Designing a minibinder against a Mytilus coruscus nuclease-family domain

How does a small protein hold on to a site built largely from beta strands? Strand backbones need hydrogen-bond partners, nonpolar side chains favor burial, and charged groups need water or a compensating partner. Our target is an endonuclease/exonuclease/phosphatase domain-containing protein from Mytilus coruscus.

Here is its sequence: MMDYTVYRKDRPPSTNNLSYGGVLVAITTNLLSEEIRDLQTDSESIWVQINMTNVRKLIVGSYYRPPSDNGTSIEQLKTSLDRINQNAKSTIILGGDFNLGHINWDIPCTIPSKPDIKLHEQLLNIINEHSLEQIVKKPTRGDRTLDLILTNIPSIVNKVETMPPIGNADHDIVYAECALSLKRNKKITRKTN

And here is our starting binder, 63 residues long: MSELDKKAVELAKKVLEAVNEKSDVEDNPELERIVFIFYKGVPVEGGKTKTPFIIAKLLKKKQ

The predicted pose of the binder on its target:
Amino acid sequence: MMDYTVYRKDRPPSTNNLSYGGVLVAITTNLLSEEIRDLQTDSESIWVQINMTNVRKLIVGSYYRPPSDNGTSIEQLKTSLDRINQNAKSTIILGGDFNLGHINWDIPCTIPSKPDIKLHEQLLNIINEHSLEQIVKKPTRGDRTLDLILTNIPSIVNKVETMPPIGNADHDIVYAECALSLKRNKKITRKTN
Amino acid sequence: MSELDKKAVELAKKVLEAVNEKSDVEDNPELERIVFIFYKGVPVEGGKTKTPFIIAKLLKKKQ
């Protein structure tokens, strides 16, 4: 029995590497969710809305940037972010393997004299333009942070941790534990004492 | 449901068990805890995939 709704975008057949590629989002079935097809591009990304009872939508994205990308995939990610309606308040949680390891996330800035500096700057510009914060501060593969979590509401994040991979994967597992409000704060405050 | 979907769900359950053991978030009745897990690679026969995935799970309060 499956207790998750799975949303997938598989790599096109012309790549013809069965079992390798694509992106996936799995949402526990006790959360109401649906794919946001209007955010689709040609990049390896998938976007899912989780319906909450508060005023904010929760938008979850999964993204993979192939190492061979020359900036097209990053620009398509920007297109998806641009389409998110800025007049509606949304919480964004975007996770992915960006394969861009030359950013000092403490500042943040690109690391001088490293390859692909323009691609790293392109990512930082998109993050800044959309008021996102990268919250993974630990290496995810070797001494590099390639797997990122971006959010526009970092205050909901209680912790971000890495764990050793399960099985024979070569990237660490990254998780973010978040606290989300399910109801407004007025009914409980009517105490008589 | 595909074999890849089943393996993704199985992996999610293993990760969530480990996260629940490590969780230190204080119980707050106005908040629910959701874990987002990003993992590259779902094990399949003959190799692994480069499928980054996100699991959103409602963590229940400890009773």
């Amino acid at each position: 029995m499956m207790d998750y709704t799975v949303y997938r975008k598989d790599r096109p057949p012309s790549t013809n590497n069965l079992s390798y590629g694509g992106v996936l989002v799995a949402i526990t079935t006790n959360l109401l969710s649906e794919e946001i097809r209007d955010l689709q591009t040609d990049s390896e990304s998938i976007w899912v809305q989780i319906n909450m009872t508060n005023v904010r939508k929760l938008i979850v994205g999964s993204y993979y940037r192939p190492p061979s990308d020359n900036g097209t995939s990053i620009e398509q990610l920007k297109t998806s972010l641009d389409r998110i309606n800025q007049n509606a308040k949304s919480t964004i949680i975007l996770g992915g393997d960006f394969n861009l390891g030359h950013i000092n996330w403490d500042i943040p800035c690109t690391i001088p004299s490293k390859p692909d500096i323009k691609l790293h700057e392109q990512l930082l510009n998109i993050i800044n333009e959309h008021s996102l914060e990268q919250i993974v501060k630990k290496p995810t593969r070797g001494d590099r942070t390639l797997d990122l979590i971006l959010t526009n509401i970092p205050s909901i994040v209680n912790k971000v941790e890495t764990m050793p991979p399960i099985g024979n994967a070569d990237h660490d597992i990254v998780y973010a534990e978040c606290a989300l409000s399910l109801k407004r704060n007025k009914k409980i405050t009517r105490k008589t004492n | 449901m595909s074999e890849l979907d089943k393996k993704a769900v199985e992996l999610a359950k293993k990760v969530l068990e480990a996260v629940n053991e490590k969780s230190d978030v204080e119980d707050n009745p106005e908040l629910e805890r959701i874990v987002f897990i990003f993992y590259k690679g779902v094990p399949v026969e003959g190799g692994k995939t480069k499928t980054p995935f996100i699991i959103a799970k409602l963590l229940k309060k400890k009773q």

Every structure and binding outcome here is computed rather than measured. We compare each variant with the reference, meaning the best design so far.

1. Carrying K22M, R33L and I37E, the binder is predicted to bind worse than the reference. Originally, its Arg33 forms a salt bridge with target Glu177, Ile37 rests against target Tyr175, and Lys22 only grazes the surface. The variant cannot be placed reliably, so we can only suspect that losing the bridge and putting a charge beside an aromatic ring are costly.

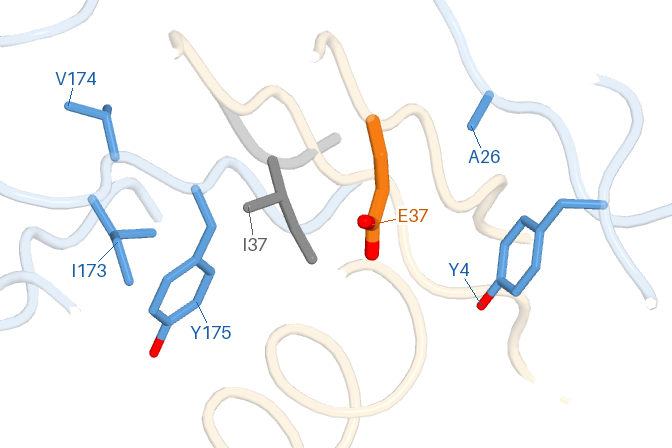
I37E, overlaid on the earlier pose near target Ile173, Val174 and Tyr175, with the old side chain gray, the new one orange and target residues blue. These views use one predicted model apiece and draw its polar contacts as dashes; the text counts only contacts that most of the models share.

2. With V9I, V35Q and F38L in place, the binder is predicted to far outperform the reference. On its helix, Ile9 reaches target Val6 as well as Tyr4. On its first strand, Gln35 adds a hydrogen bond to target Tyr175, while Leu38 keeps the backbone pairing with target Val174 and extends its packing from Gly95 to Gly96, Asp147 and Ile149. Leucine may fit there better than a rigid ring, though any of the three could contribute. We carry them all forward.

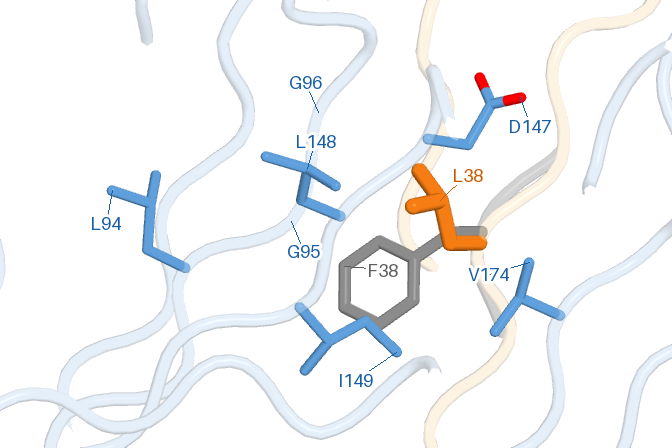
F38L among target Gly95, Gly96, Asp147, Ile149 and Val174.

3. For K14R, K22L and K40M, the prediction is greatly weakened binding. Binder positions 14 and 22 keep much the same contacts. Met40 still lies against target Asp97 and His171, but cannot reproduce lysine's salt bridge to Asp97, a plausible source of the loss.

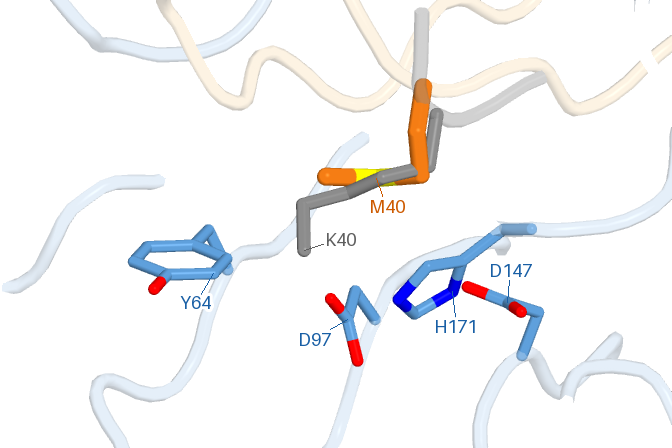
K40M beside target Asp97 and His171.

4. E32D, E45K and A56V may make the binder more potent than the reference, according to the prediction. On the second strand, Val56 keeps alanine's backbone bonds to target Ala26 and Thr28 and adds packing against Ile27 and Val60, perhaps filling spare nonpolar space. Binder residue 32 stays peripheral, and residue 45 leaves target Tyr20. This trio joins the reference.

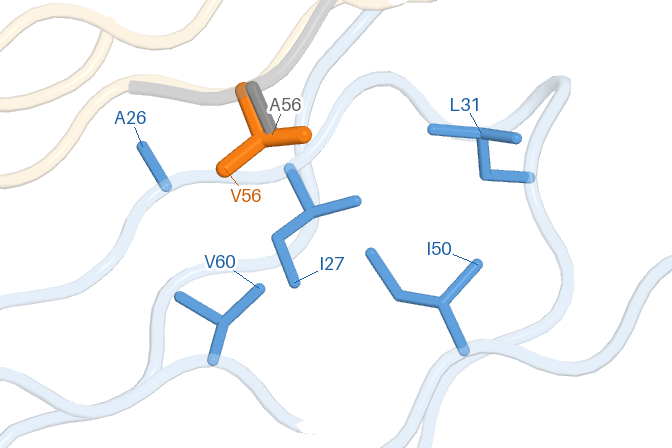
A56V near target Ala26, Ile27 and Val60.

5. Predicted binding with R33F and Q35V worsens sharply. The salt bridge to target Glu177 and hydrogen bond to Tyr175 disappear, and the binder docks differently, with Phe33 at target Met2 and Val35 at target Tyr4. Those polar contacts may together help locate the strand.

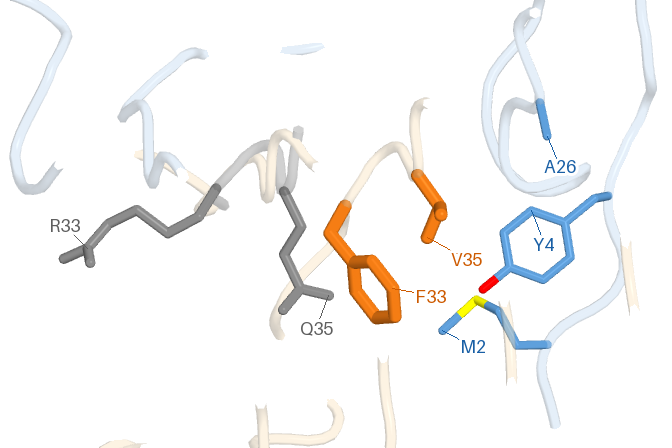
R33F and Q35V near target Met2, Tyr4 and Ala26, with the old binder overlaid on the new pose.

6. The L11Y, V19P and I37V mutations badly hurt modelled binding. Tyr11 settles against target Ile166, but Pro19 gives up valine's packing on target Met163 and Tyr175, and the shorter Val37 scarcely reaches that tyrosine. The pose shifts, and proline may also distort the binder's helix.

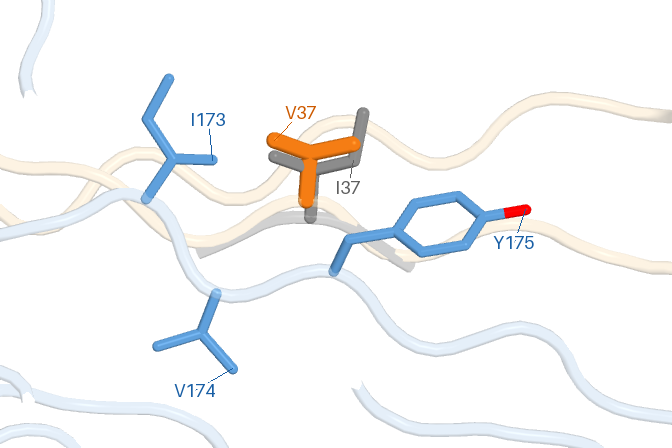
I37V beside target Ile173, Val174 and Tyr175.

7. Carrying L11F, Y39F and I54L, the binder is expected to bind worse than the reference. Phe11 meets target Ile166, but Phe39 lacks the hydroxyl that bonded to that residue's backbone. Leu54 keeps its strand pairing yet loses packing against target Val25, Ser62 and Gly95, suggesting that side-chain shape matters here.

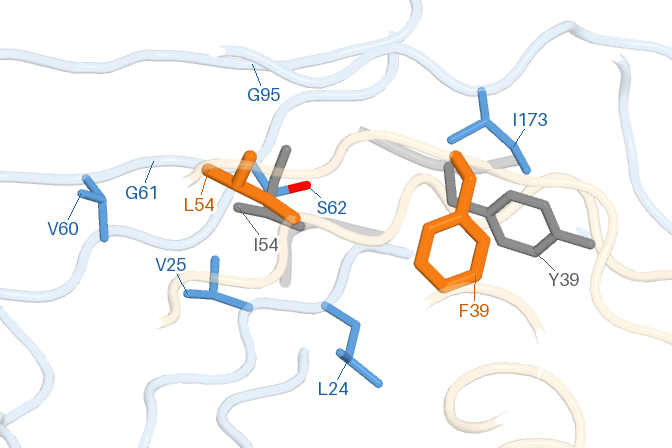
I54L and Y39F with target Val25, Ser62, Gly95 and Ile173.

8. With L11Q and F53V in place, the binder outperforms the reference in the prediction. Gln11 lies against target Ile166, which leucine only brushed, while Val53 surrenders most of phenylalanine's contact with target Leu24 and Ala26. These local changes hardly explain the gain, though binder Lys40 also acquires a salt bridge to target Asp170. We keep both mutations.

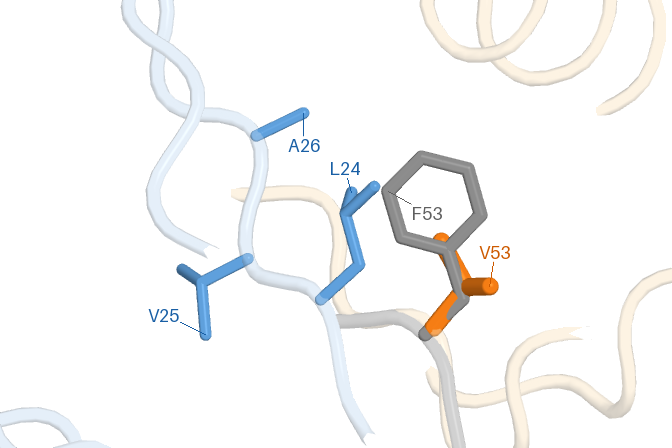
F53V beside target Leu24, Val25 and Ala26.

9. For Q11W and V25F, the computed verdict is much weaker binding. Trp11 still contacts target Ile166, while binder residue 25 moves from target Tyr175 to Glu177. The pose shifts and binder Ile9 loses its contacts, so the larger rings may be hard to accommodate.

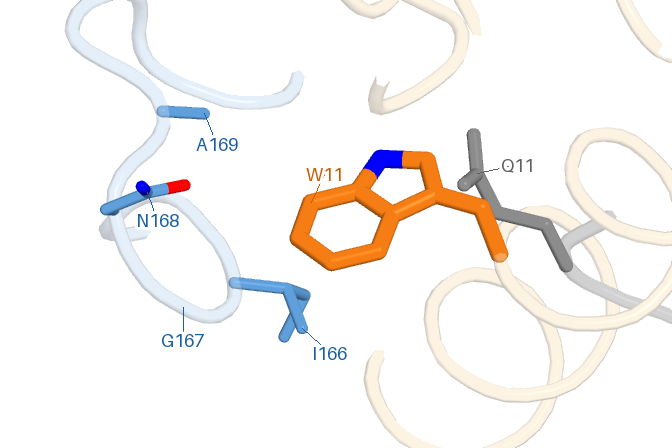
Q11W by the target loop from Ile166 to Ala169.

10. I9V, D32S and F36L are predicted to render the binder far less potent. Val9 retreats from target Tyr4 and Val6, and Ser32 only skims target Leu180. Leu36 retains its backbone pairing and contact with target Ile93, but loses Gly95 and Ile149. All three side chains shrink, and the lost packing may add up.

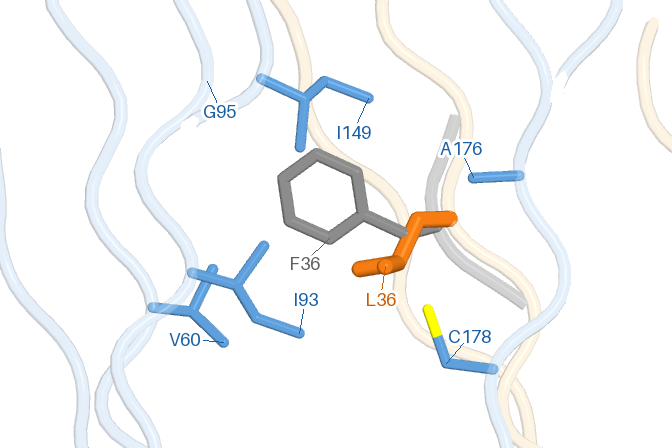
F36L among target Ile93, Gly95, Ile149 and Ala176.

11. Modelled binding with I54M and L58T worsens greatly. Met54 keeps its backbone bonds and trades target Val25 for Val60. Thr58 bonds to target Asn30, where leucine's backbone bonded to Thr28. These exchanges do not readily explain so large a drop, though some helix contacts also vanish.

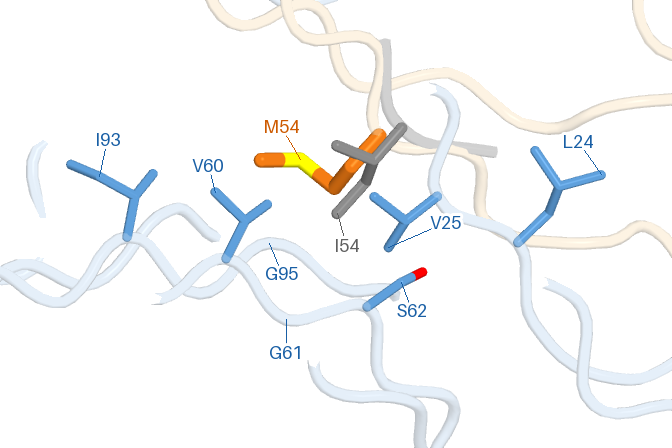
I54M near target Val25, Val60, Ser62 and Gly95.

12. The K6T, E10S and D32N mutations severely hurt predicted binding. Binder positions 6 and 10 have no lasting target contact before or after, and Asn32 replaces packing on target Leu180 with a backbone bond. The cause is unclear, but may be indirect, since binder Asp5 and Ile9 both lose packing.

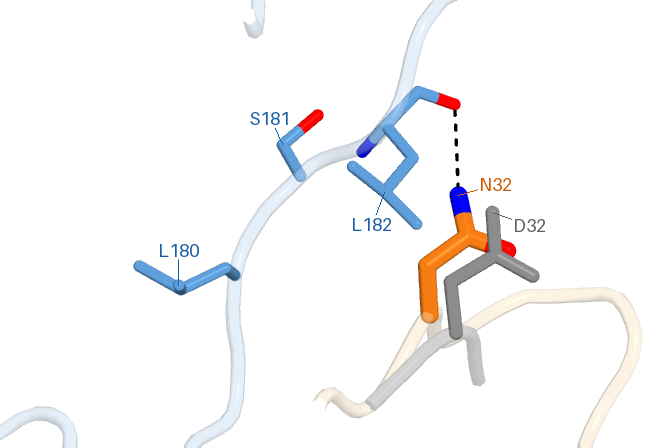
D32N beside target Leu180, Ser181 and Leu182.

13. Carrying K40P, I54V and L58A, the binder is predicted to bind far worse than the reference. Pro40 forfeits the salt bridge to target Asp170, Val54 loses target Val25 and Gly95, and Ala58 loses target Thr28 and Asn30. The pose shifts, and any of these losses could be responsible.

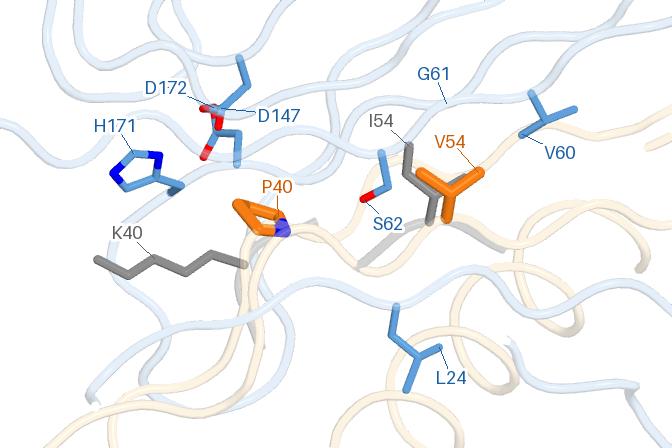
I54V and K40P with target Ser62, Asp147, His171 and Asp172.

14. With F36Y and V42F in place, the binder is expected to fall well short of the reference. Tyr36 keeps phenylalanine's packing and adds hydrogen bonds to the backbone of target Gly61 and Gly95, while Phe42 abandons valine's contacts with target Ile166 and Ala169. Perhaps the new bonds cannot repay both burying a hydroxyl and losing that packing.

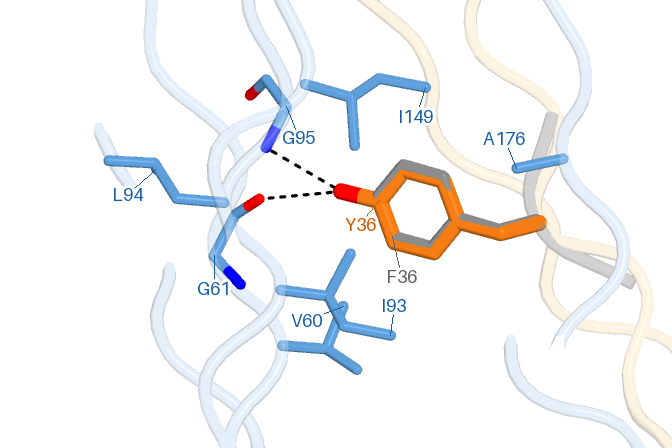
F36Y among target Gly61, Ile93, Gly95 and Ile149.

15. For L38I and K57Y, binding is computed to be much weaker. Ile38 gains target Ile149 but loses packing on Gly96, Asp147 and Val174, and binder residue 57 moves from target Thr28 to Met2. Branching next to the backbone may suit position 38 poorly, although we cannot separate the two mutations.

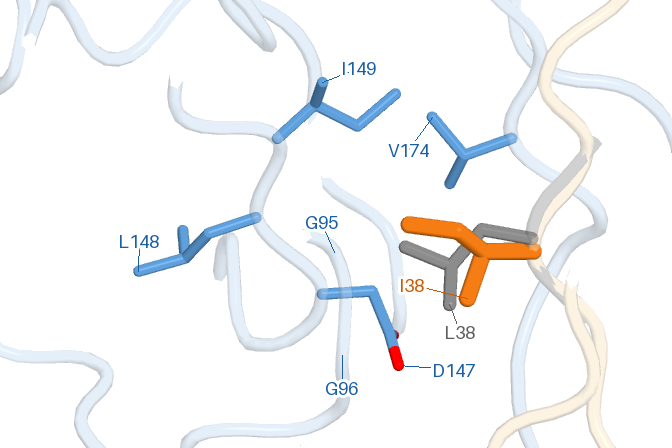
L38I near target Gly96, Asp147, Ile149 and Val174.

16. I54E and V56L are predicted to leave the binder far less potent. In the reference, Ile54 sits against target Val25, Ser62 and Gly95, and Val56 against target Ile27 and Val60. No dependable pose emerges for the variant, so a buried charge and crowding remain conjectures.

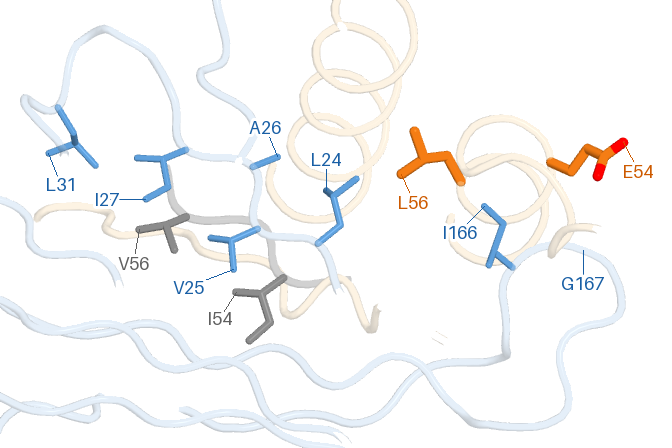
I54E and V56L, overlaid on the earlier pose near target Leu24, Val25, Ala26 and Ile27.

Our best design is therefore variant 8, which carries V9I, L11Q, E32D, V35Q, F38L, E45K, F53V and A56V. It is predicted to bind far better than the start, with a confidently modelled interface.

Here is its sequence: MSELDKKAIEQAKKVLEAVNEKSDVEDNPELDRIQFILYKGVPVKGGKTKTPVIIVKLLKKKQ

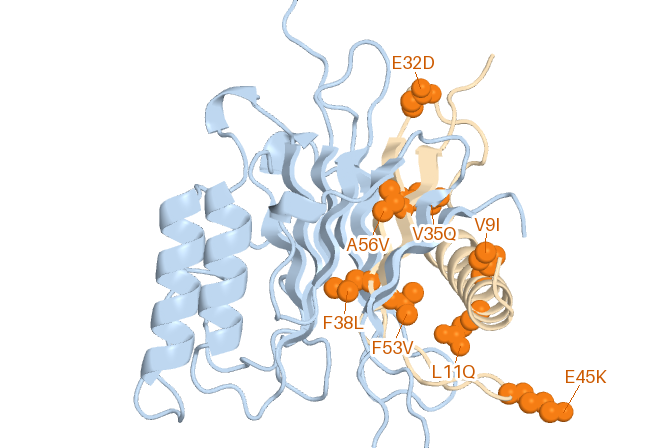
The final complex, with the target pale blue, the binder pale orange and side chains that differ from the start as orange spheres.

So what does this target want? The predictions favor two binder strands paired with its backbone: residues 34, 36 and 38 with target Cys178, Ala176 and Val174, and residues 54 and 56 with target Leu24, Ala26 and Thr28. Along those binder strands they favor closely fitted nonpolar side chains, namely Phe36, Ile37, Leu38, Ile54 and Val56, supported by Ile9 and Val19 on the helix. Around that core they favor matched polar groups: binder Arg33 for target Glu177, Gln35 for Tyr175, and Lys40 for a nearby aspartate.

The predictions argue against charge at binder positions 37 and 54, aromatic rings at 11, proline at 19, and removing the positive charge at 33 or 40. Even conservative replacements of Ile54 appear only in losing variants. Because the mutations always come in groups, each of these preferences remains an inference.